The target was single-stranded DNA-binding protein.

Target sequence: MAKGFSQAVVMGNLVRDPETKQTNSGHSVTGFTLAVNGRNDDVAYIDCTAWNKGGETIAQYLHKGDPLLVSGRLNQSRWQDKDGNNRSRIDVVVDEFAFIGGKNNSDGSSTQTAPQANYDEPAPVSSINIADIPF

Starting binder sequence: SLEYDERRVRAVMRQFDPVARSTIENGGSPERIRRVFLMFLRINGLSPRQRRMARRMRRRILAELERERQ

A model of the two together, with the target as the first chain:
């Protein structure tokens, strides 16, 4: 392939409200960060960028703490800071997303009476269960 | 080959399973679970045969998750 390829699929919780800005060309850009709990109590903070309508939708319905699933490509930006140091940042440019929670009202649900707290315990990775499921 | 298809589908469904669990834990509707499932099918480019296999696994995964809620 003459052109490279990257793909990231990330599910996590927003660490703060998304921020939307307009560019001079009339496009909108929305930035947010997802906290992804990993093994050994590690948390990965994954910066995401969503353009135009997708980003505006995310910013309209989601706030700090809300869960989100995104899929997209990796982008790296580079610059020099005021001290002349080379800096870089990697983010996920969102191609697709799916809402996870039921409280965002994006699906038009009006019922918020089903407490699911009884199974808040972390479930183990289901790879073992998936391997045992027949086709 | 059948072996390749099975391996591919299982890999995709291993990623779907925790997202489906998270959707349920956060009060997401069955429709949101369905949309998540369809997203995984799209981003992984599954063939028609692989999609049929994934759909059968989805039914069993969701049945198992429902039992765990009870």
């Amino acid at each position: 392939m003459a052109k490279g390829f990257s793909q990231a699929v990330v599910m996590g919780n927003l660490v703060r409200d998304p921020e939307t800005k307009q560019t001079n060309s009339g496009h909108s850009v929305t930035g947010f960060t997802l906290a992804v709990n990993g093994r050994n109590d590690d948390v990965a903070y994954i910066d995401c960028t969503a353009w135009n309508k997708g980003g505006e939708t995310i910013a309209q319905y989601l706030h700090k703490g809300d869960p989100l699933l995104v899929s997209g490509r990796l982008n790296q930006s580079r610059w020099q800071d005021k001290d002349g140091n080379n800096r870089s940042r990697i983010d996920v440019v969102v191609d697709e997303f799916a809402f996870i929670g039921g409280k965002n009202n994006s699906d038009g649900s009006s019922t918020q009476t089903a407490p699911q707290a009884n199974y808040d315990e972390p479930a183990p990775v289901s790879s073992i269960n998936i391997a045992d499921i027949p086709f | 080959s059948l072996e390749y298809d099975e391996r591919r589908v299982r890999a995709v469904m291993r990623q779907f399973d925790p997202v489906a669990r998270s959707t349920i834990e956060n009060g997401g509707s069955p429709e949101r679970i369905r949309r998540v499932f369809l997203m995984f099918l799209r981003i992984n480019g599954l063939s028609p045969r692989q999609r049929r296999m994934a759909r059968r696994m989805r039914r069993r995964i969701l049945a198992e998750l429902e039992r765990e809620r009870q």

All structures and binding outcomes here come from computed predictions, and none was measured.

In the first step, Arg14→Glu/Ile43→Val was predicted to be highly detrimental to binding relative to the starting design. Arg14, in the binder's first helix, had rested against Ile130 in the target's tail, whereas Glu14 made no lasting contact and the pose shifted. Ile43, in the second helix, had packed against target strand residues Val9 and Ser71. Valine, one carbon smaller, only grazed these and the target's Gln7 and Glu96, suggesting an underfilled site. The starting sequence remained the working design.

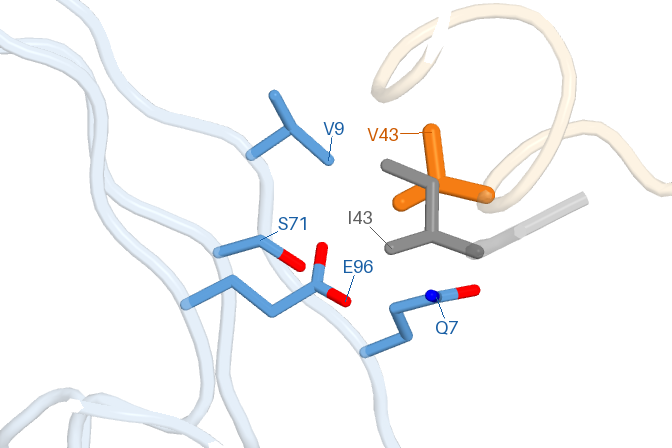
Ile43→Val near target Gln7, Val9, Ser71 and Glu96, with the old side chain in gray, the new one in orange and target residues in blue. Dashes in these pictures mark polar contacts in a single prediction; a bond that most other predictions lack is treated as absent in the text.

The next step was Tyr4→Glu/Ile43→Val/Met57→Leu, which sharply lowered predicted affinity and was dropped. The variant could not be placed reliably on the target. Binder Tyr4 had made no stable contact, but Met57, in the third helix, had lain against the target's Ile130, Ile133 and Phe135. Branched leucine may have fitted there less well than flexible methionine, although the recurring Val43 was also a suspect.

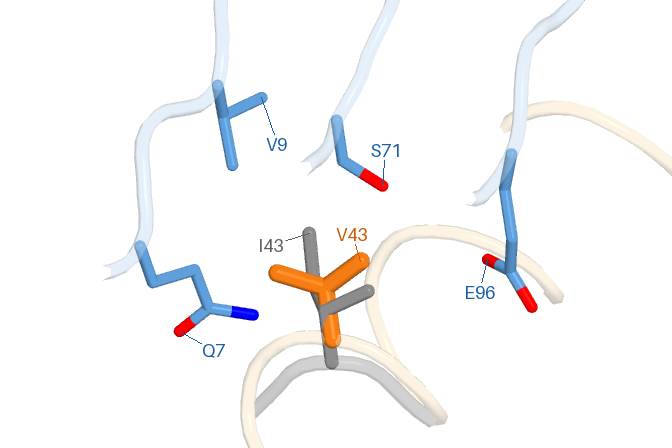
Ile43→Val beside target Gln7, Val9, Ser71 and Glu96.

With Asp17→Ser/Glu25→Leu applied, binding was predicted to be greatly reduced, and the pair was discarded. Both edits removed a negative charge from the first helix, where Asp17 had touched target Ile130 and Glu25 had no regular partner. No dependable pose emerged, and those sparse contacts did not explain so large a loss.

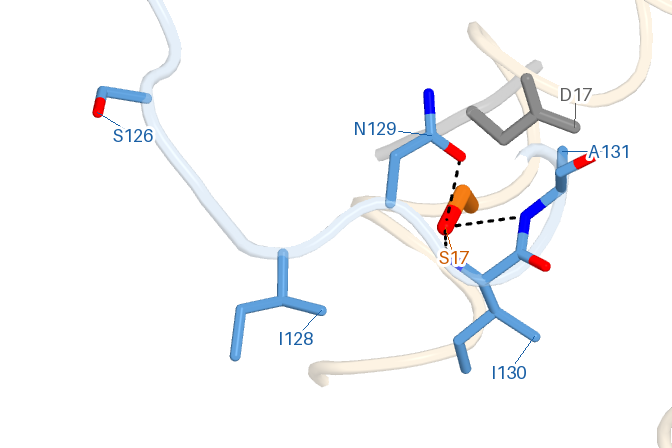
Asp17→Ser with target Ser126, Ile128, Asn129, Ile130 and Ala131.

Carrying Arg10→Met/Val19→Leu, the binder was expected to bind much less readily, so the working design stood. Binder Arg10 had hydrogen-bonded to the target backbone at Ile130, Ala131 and Ile133 and leaned on Phe135. Methionine has no side-chain donor for such bonds. Further along the first helix, leucine added bulk where Val19 had met target Met11. Either edit could have been why the model found no convincing pose.

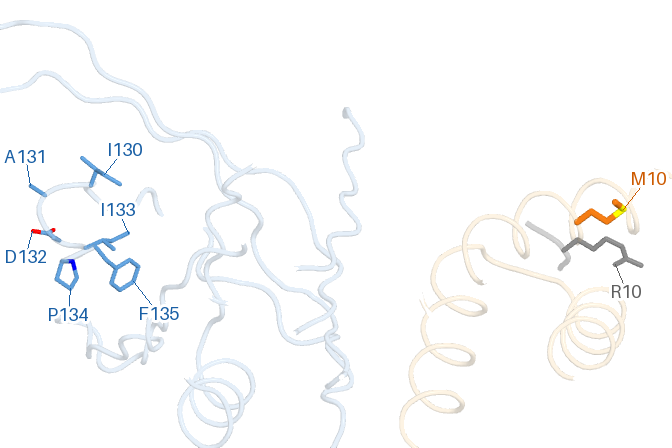
Arg10→Met alongside the target stretch from Ile130 to Phe135.

The Glu3→Ala/Arg14→Ala/Ser22→Ala mutant showed enhanced binding in the prediction and became the working design. Position 3 made no persistent contact before or after, and Ala14 gave up arginine's contact with target Ile130. Ala22 packed against target Met11 as serine had, but without a polar hydroxyl next to that hydrophobic side chain. Alanine also favors helices, so the edits may have steadied the first helix, though none was tested alone.

The pose shifted, and binder residues 6, 9, 10, 17 and 53 no longer held the target's tail. Binder Arg35 now lay against target Gln112, having earlier formed a salt bridge with Asp107. The tail contacts therefore seemed dispensable.

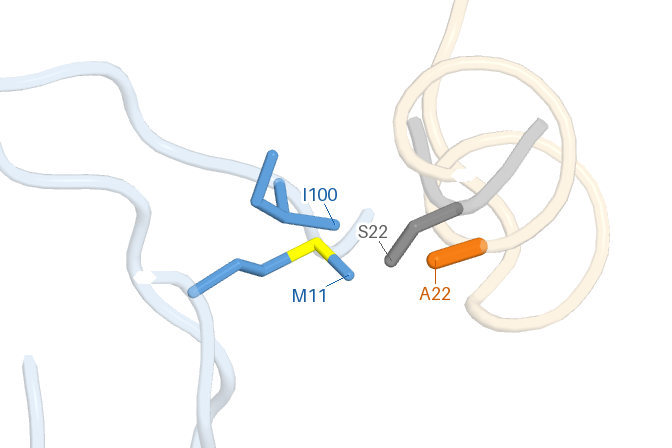
Ser22→Ala next to target Met11 and Ile100.

Asp17→Leu/Ile43→Val was likely, on the prediction, to be very harmful to binding relative to the new working design, and was not kept. Leu17 packed against target Ile128 and Ile130, where aspartate had by now been free. In the altered pose, binder Glu6 and Val9 returned to target Phe135, and binder Arg10 to the backbone of Ile130. However, Val43 traded isoleucine's packing on target Val9 for a backbone hydrogen bond to Gln7, and binder Arg32 stopped packing against target Gly101. Recovering the tail apparently did not make up for these losses.

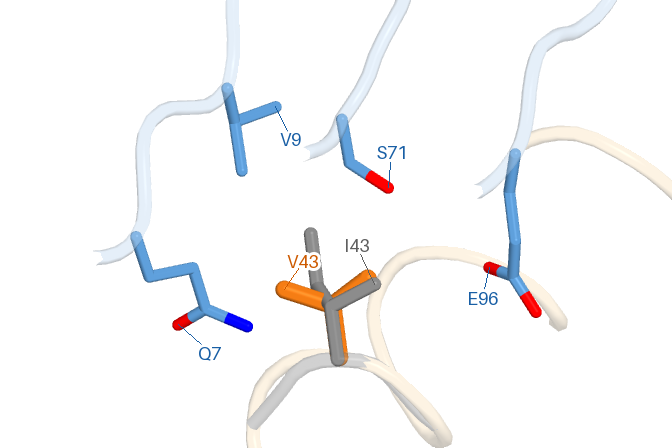
Ile43→Val near target Gln7, Val9, Ser71 and Glu96, with the old binder overlaid on the new pose.

For Arg21→Gln/Met39→Leu/Ile43→Val, computed affinity fell steeply, and the edits were set aside. Binder Met39, in the second helix, had spread across target strand residues Leu69, Val70, Ser71, Glu96 and Phe97. Leucine, with its shorter reach, missed Val70, and Val43 again only skimmed its neighbors. Gln21 brushed target Ser126, where arginine had had no partner. The pose moved and binder residues 6, 9 and 10 again caught the tail, but looser packing on the strands probably mattered more.

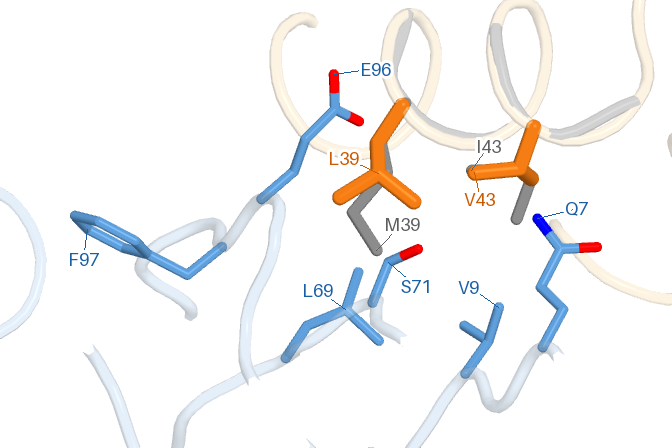
Met39→Leu/Ile43→Val among target Gln7, Val9, Leu69, Ser71, Glu96 and Phe97, with the old binder overlaid on the new pose.

With Gly27→Tyr/Arg35→Ser, modelled binding was severely reduced, leaving the working design unchanged. No trustworthy pose was found. Gly27, in the loop between the binder's first two helices, had sat in light contact with target Gly101 and Gly102. Tyrosine may have crowded that approach or disfavored a turn suited to glycine. Serine, meanwhile, removed the long side chain that had reached target Gln112.

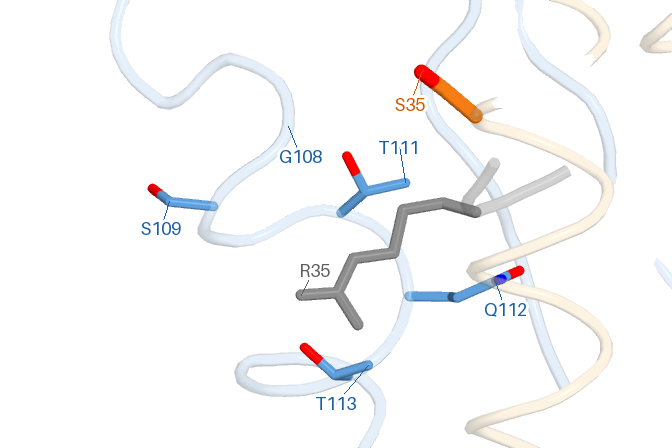
Arg35→Ser near target Gly108, Ser109, Thr111, Gln112 and Thr113, with the variant overlaid on the earlier pose.

Given Asp17→Leu/Arg35→Asp, the binder was expected to bind about as before, and the pair was not adopted. Asp35 lost arginine's contact with target Gln112. Leu17 again packed against target Ile128 and Ile130, and the shifted pose restored the tail contacts of binder residues 6, 9 and 10. Unless these effects cancelled, neither position mattered much. That pointed to Val43 as the likelier culprit in the earlier Leu17 variant, and to Tyr27 in the preceding step.

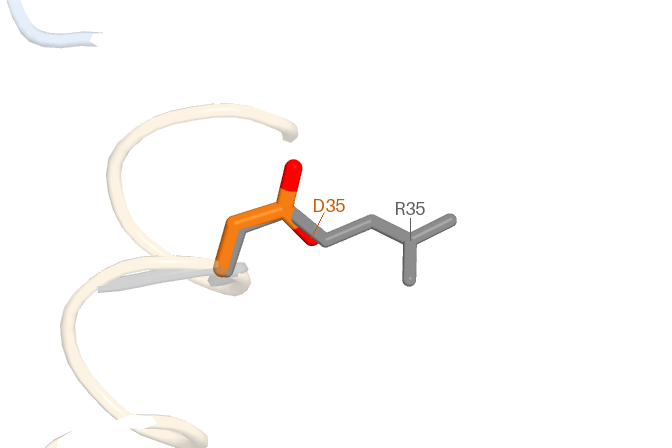
Arg35→Asp, with the old binder overlaid on the new pose and no target residue near enough to draw.

The Arg32→Asp/Val36→Tyr mutant had greatly diminished predicted binding and was rejected. Its placement on the target was uncertain. Arg32, early in the second helix, had packed against target Phe99 and Gly101 and hydrogen-bonded to the Gly101 backbone. Aspartate lacks both the reach and the donor groups, and it could be repelled by nearby target Asp107. One turn along, tyrosine may have been too large for the spot where Val36 met target Leu69.

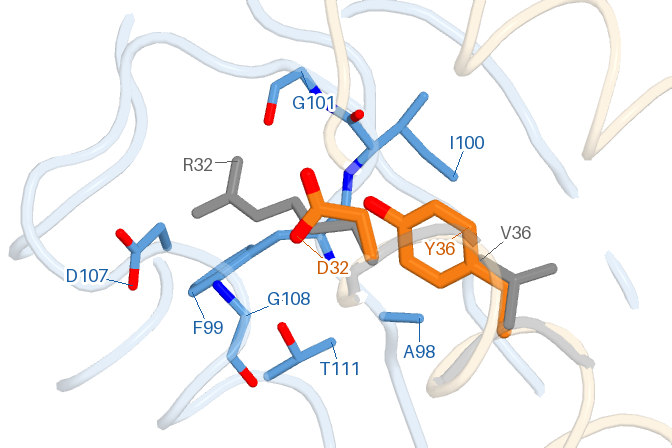
Arg32→Asp/Val36→Tyr near target Phe99, Ile100, Gly101 and Asp107, with the variant overlaid on the earlier pose.

Val19→Met/Glu31→Tyr/Met39→Leu was predicted to be strongly detrimental and was not carried forward. The model settled on no clear pose. Binder Glu31 had only brushed target Gly108, but the other edits reshaped hydrophobic contacts, lengthening the side chain against target Met11 and shortening the one across the strands. Both had precedents in unfavorable variants, with a larger residue at 19 in one and Leu39 in another, so the blame could not be assigned.

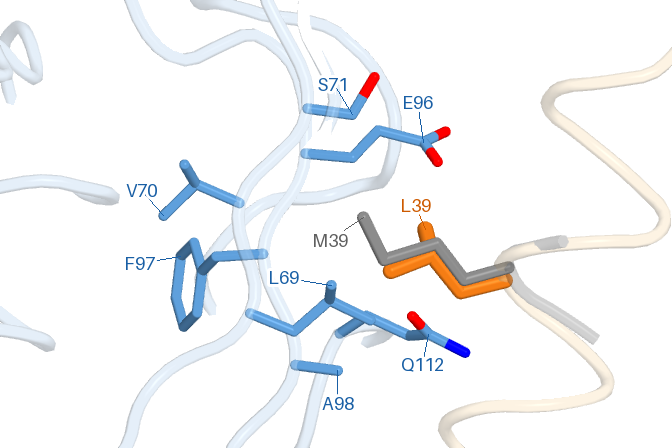
Met39→Leu over target Leu69, Val70, Ser71, Glu96 and Phe97, with the variant overlaid on the earlier pose.

Next came Asn26→Gln/Glu31→Leu, which lowered predicted affinity and was also dropped. At the end of the first helix, Gln26 kept asparagine's packing against target Pro67 and its backbone-to-backbone hydrogen bond with Gly102. Leu31 lost the faint contact with target Gly108. The contacts thus explained little, though the longer amide may have fitted less neatly, or an exposed leucine may have been unfavorable.

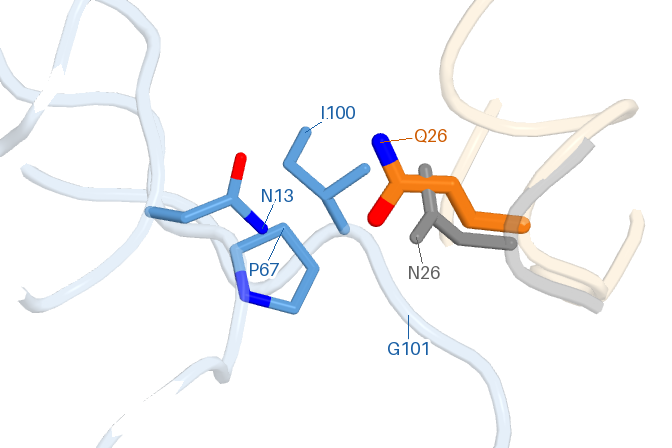
Asn26→Gln beside target Asn13, Pro67, Ile100 and Gly101.

With Gly27→Ser/Ser29→Leu/Met39→Thr applied, binding was predicted to be much weaker, and the working design was retained. No credible pose resulted. Short, polar threonine was unlikely to cover the target surface from Leu69 to Phe97 that binder Met39 had spanned. The other edits changed the binder's loop, replacing the glycine near target Gly101 and Gly102 and a serine with no fixed target partner, and may have disturbed the turn.

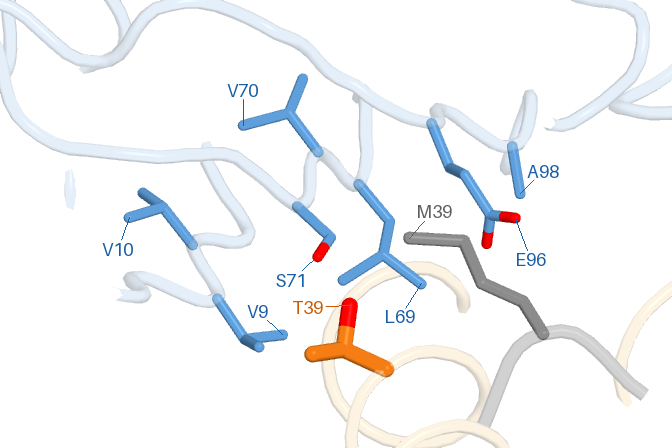
Met39→Thr facing target Val9, Leu69, Val70, Ser71 and Glu96, with the variant overlaid on the earlier pose.

Bearing Ala22→Ile/Glu31→Gln/Phe40→Ser, the binder was expected to bind far less readily, and these edits were abandoned. The pose was unresolved. Serine and alanine at binder position 22 had both fitted against target Met11, so isoleucine may have been too bulky. Binder Phe40 had made only glancing contact with target Leu69, but its ring may have supported the binder's own core. Gln31 was a milder change, removing a charge near target Gly108.

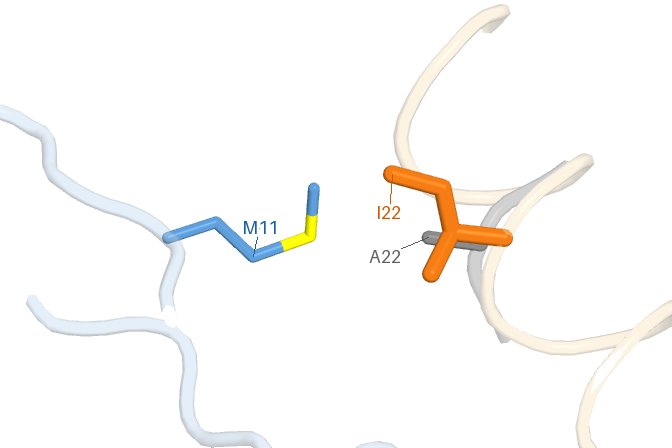
Ala22→Ile by target Met11, with the variant overlaid on the earlier pose.

In the Glu31→Asp/Arg32→Leu mutant, computed binding was heavily diminished, so neither edit stayed. Again no reliable pose was obtained. Asp31 merely shortened a peripheral side chain. Leu32 could in principle pack against target Phe99, but could not donate arginine's hydrogen bond to the Gly101 backbone. Together with the Asp32 variant, this suggested that the site needed both length and a donor.

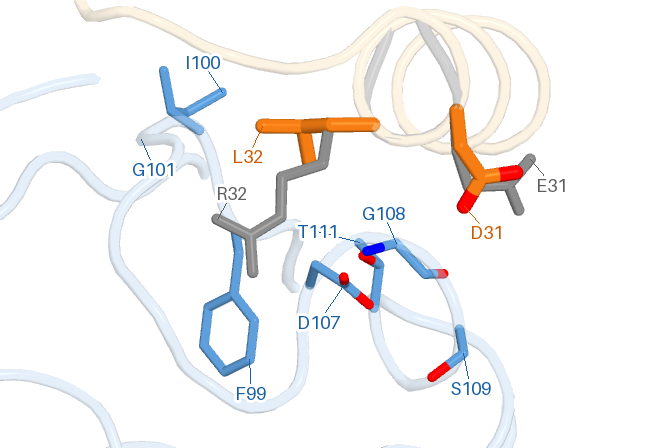
Glu31→Asp/Arg32→Leu near target Phe99, Gly101, Asp107 and Gly108, with the variant overlaid on the earlier pose.

Pro18→Val/Met53→Leu was predicted to be beneficial for binding and entered the working design. Val18 touched target Met11 as lightly as proline had, and position 53, in the third helix, had no sustained target contact before or after. The gains appeared elsewhere, as binder Val19 added packing against target Leu69 and binder Ile43 formed a backbone hydrogen bond to target Gln7. Removing proline may have let the first helix seat more closely, though a contribution from Leu53 could not be excluded.

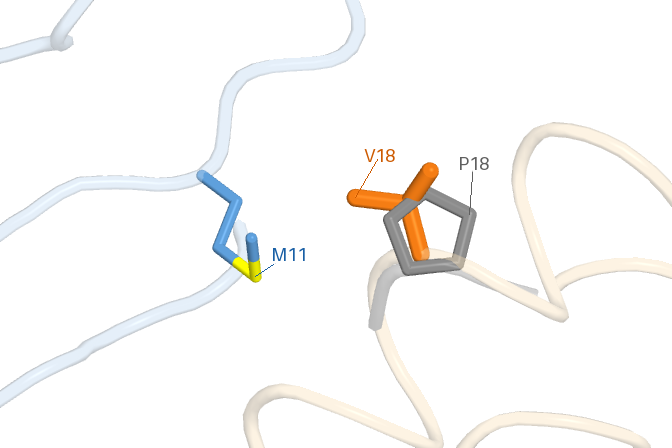
Pro18→Val by target Met11, with the old binder overlaid on the new pose.

That variant was the best overall. It carried Glu3→Ala/Arg14→Ala/Pro18→Val/Ser22→Ala/Met53→Leu, had a confidently modelled interface, and was predicted to bind far better than the starting design.

Final binder sequence: SLAYDERRVRAVMAQFDVVARATIENGGSPERIRRVFLMFLRINGLSPRQRRLARRMRRRILAELERERQ

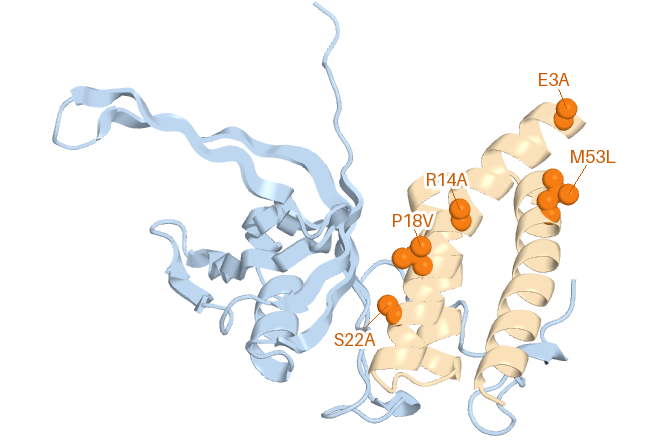
The whole final complex, with the target in pale blue, the binder in pale orange and side chains that differ from the start as orange spheres.

Overall, the predictions favored close hydrophobic packing on the target's strands by the binder's first two helices. That meant a small side chain at binder position 22 against target Met11, compact Val19 against Met11 and Leu69, and Val36 against Leu69. It also meant long, flexible Met39 across target Leu69, Val70, Ser71, Glu96 and Phe97, and Ile43 against Val9 and Ser71.

Around this patch, the favored design used binder Arg32 to pack on target Phe99 and hydrogen-bond to Gly101 and Ser110. Binder Asn26 lay against target Pro67 and paired its backbone with Gly102. Binder Thr23 against target Ile100 and the salt bridge from binder Arg42 to target Glu96 completed the interface, though neither was varied.

The predictions disfavored variants that shortened binder residues 39 or 43, added bulk at 19, 22 or 36, or replaced Gly27 or Arg32, although each of these edits came with others. Regaining contact with the target's tail brought no predicted advantage over a good fit on the strands.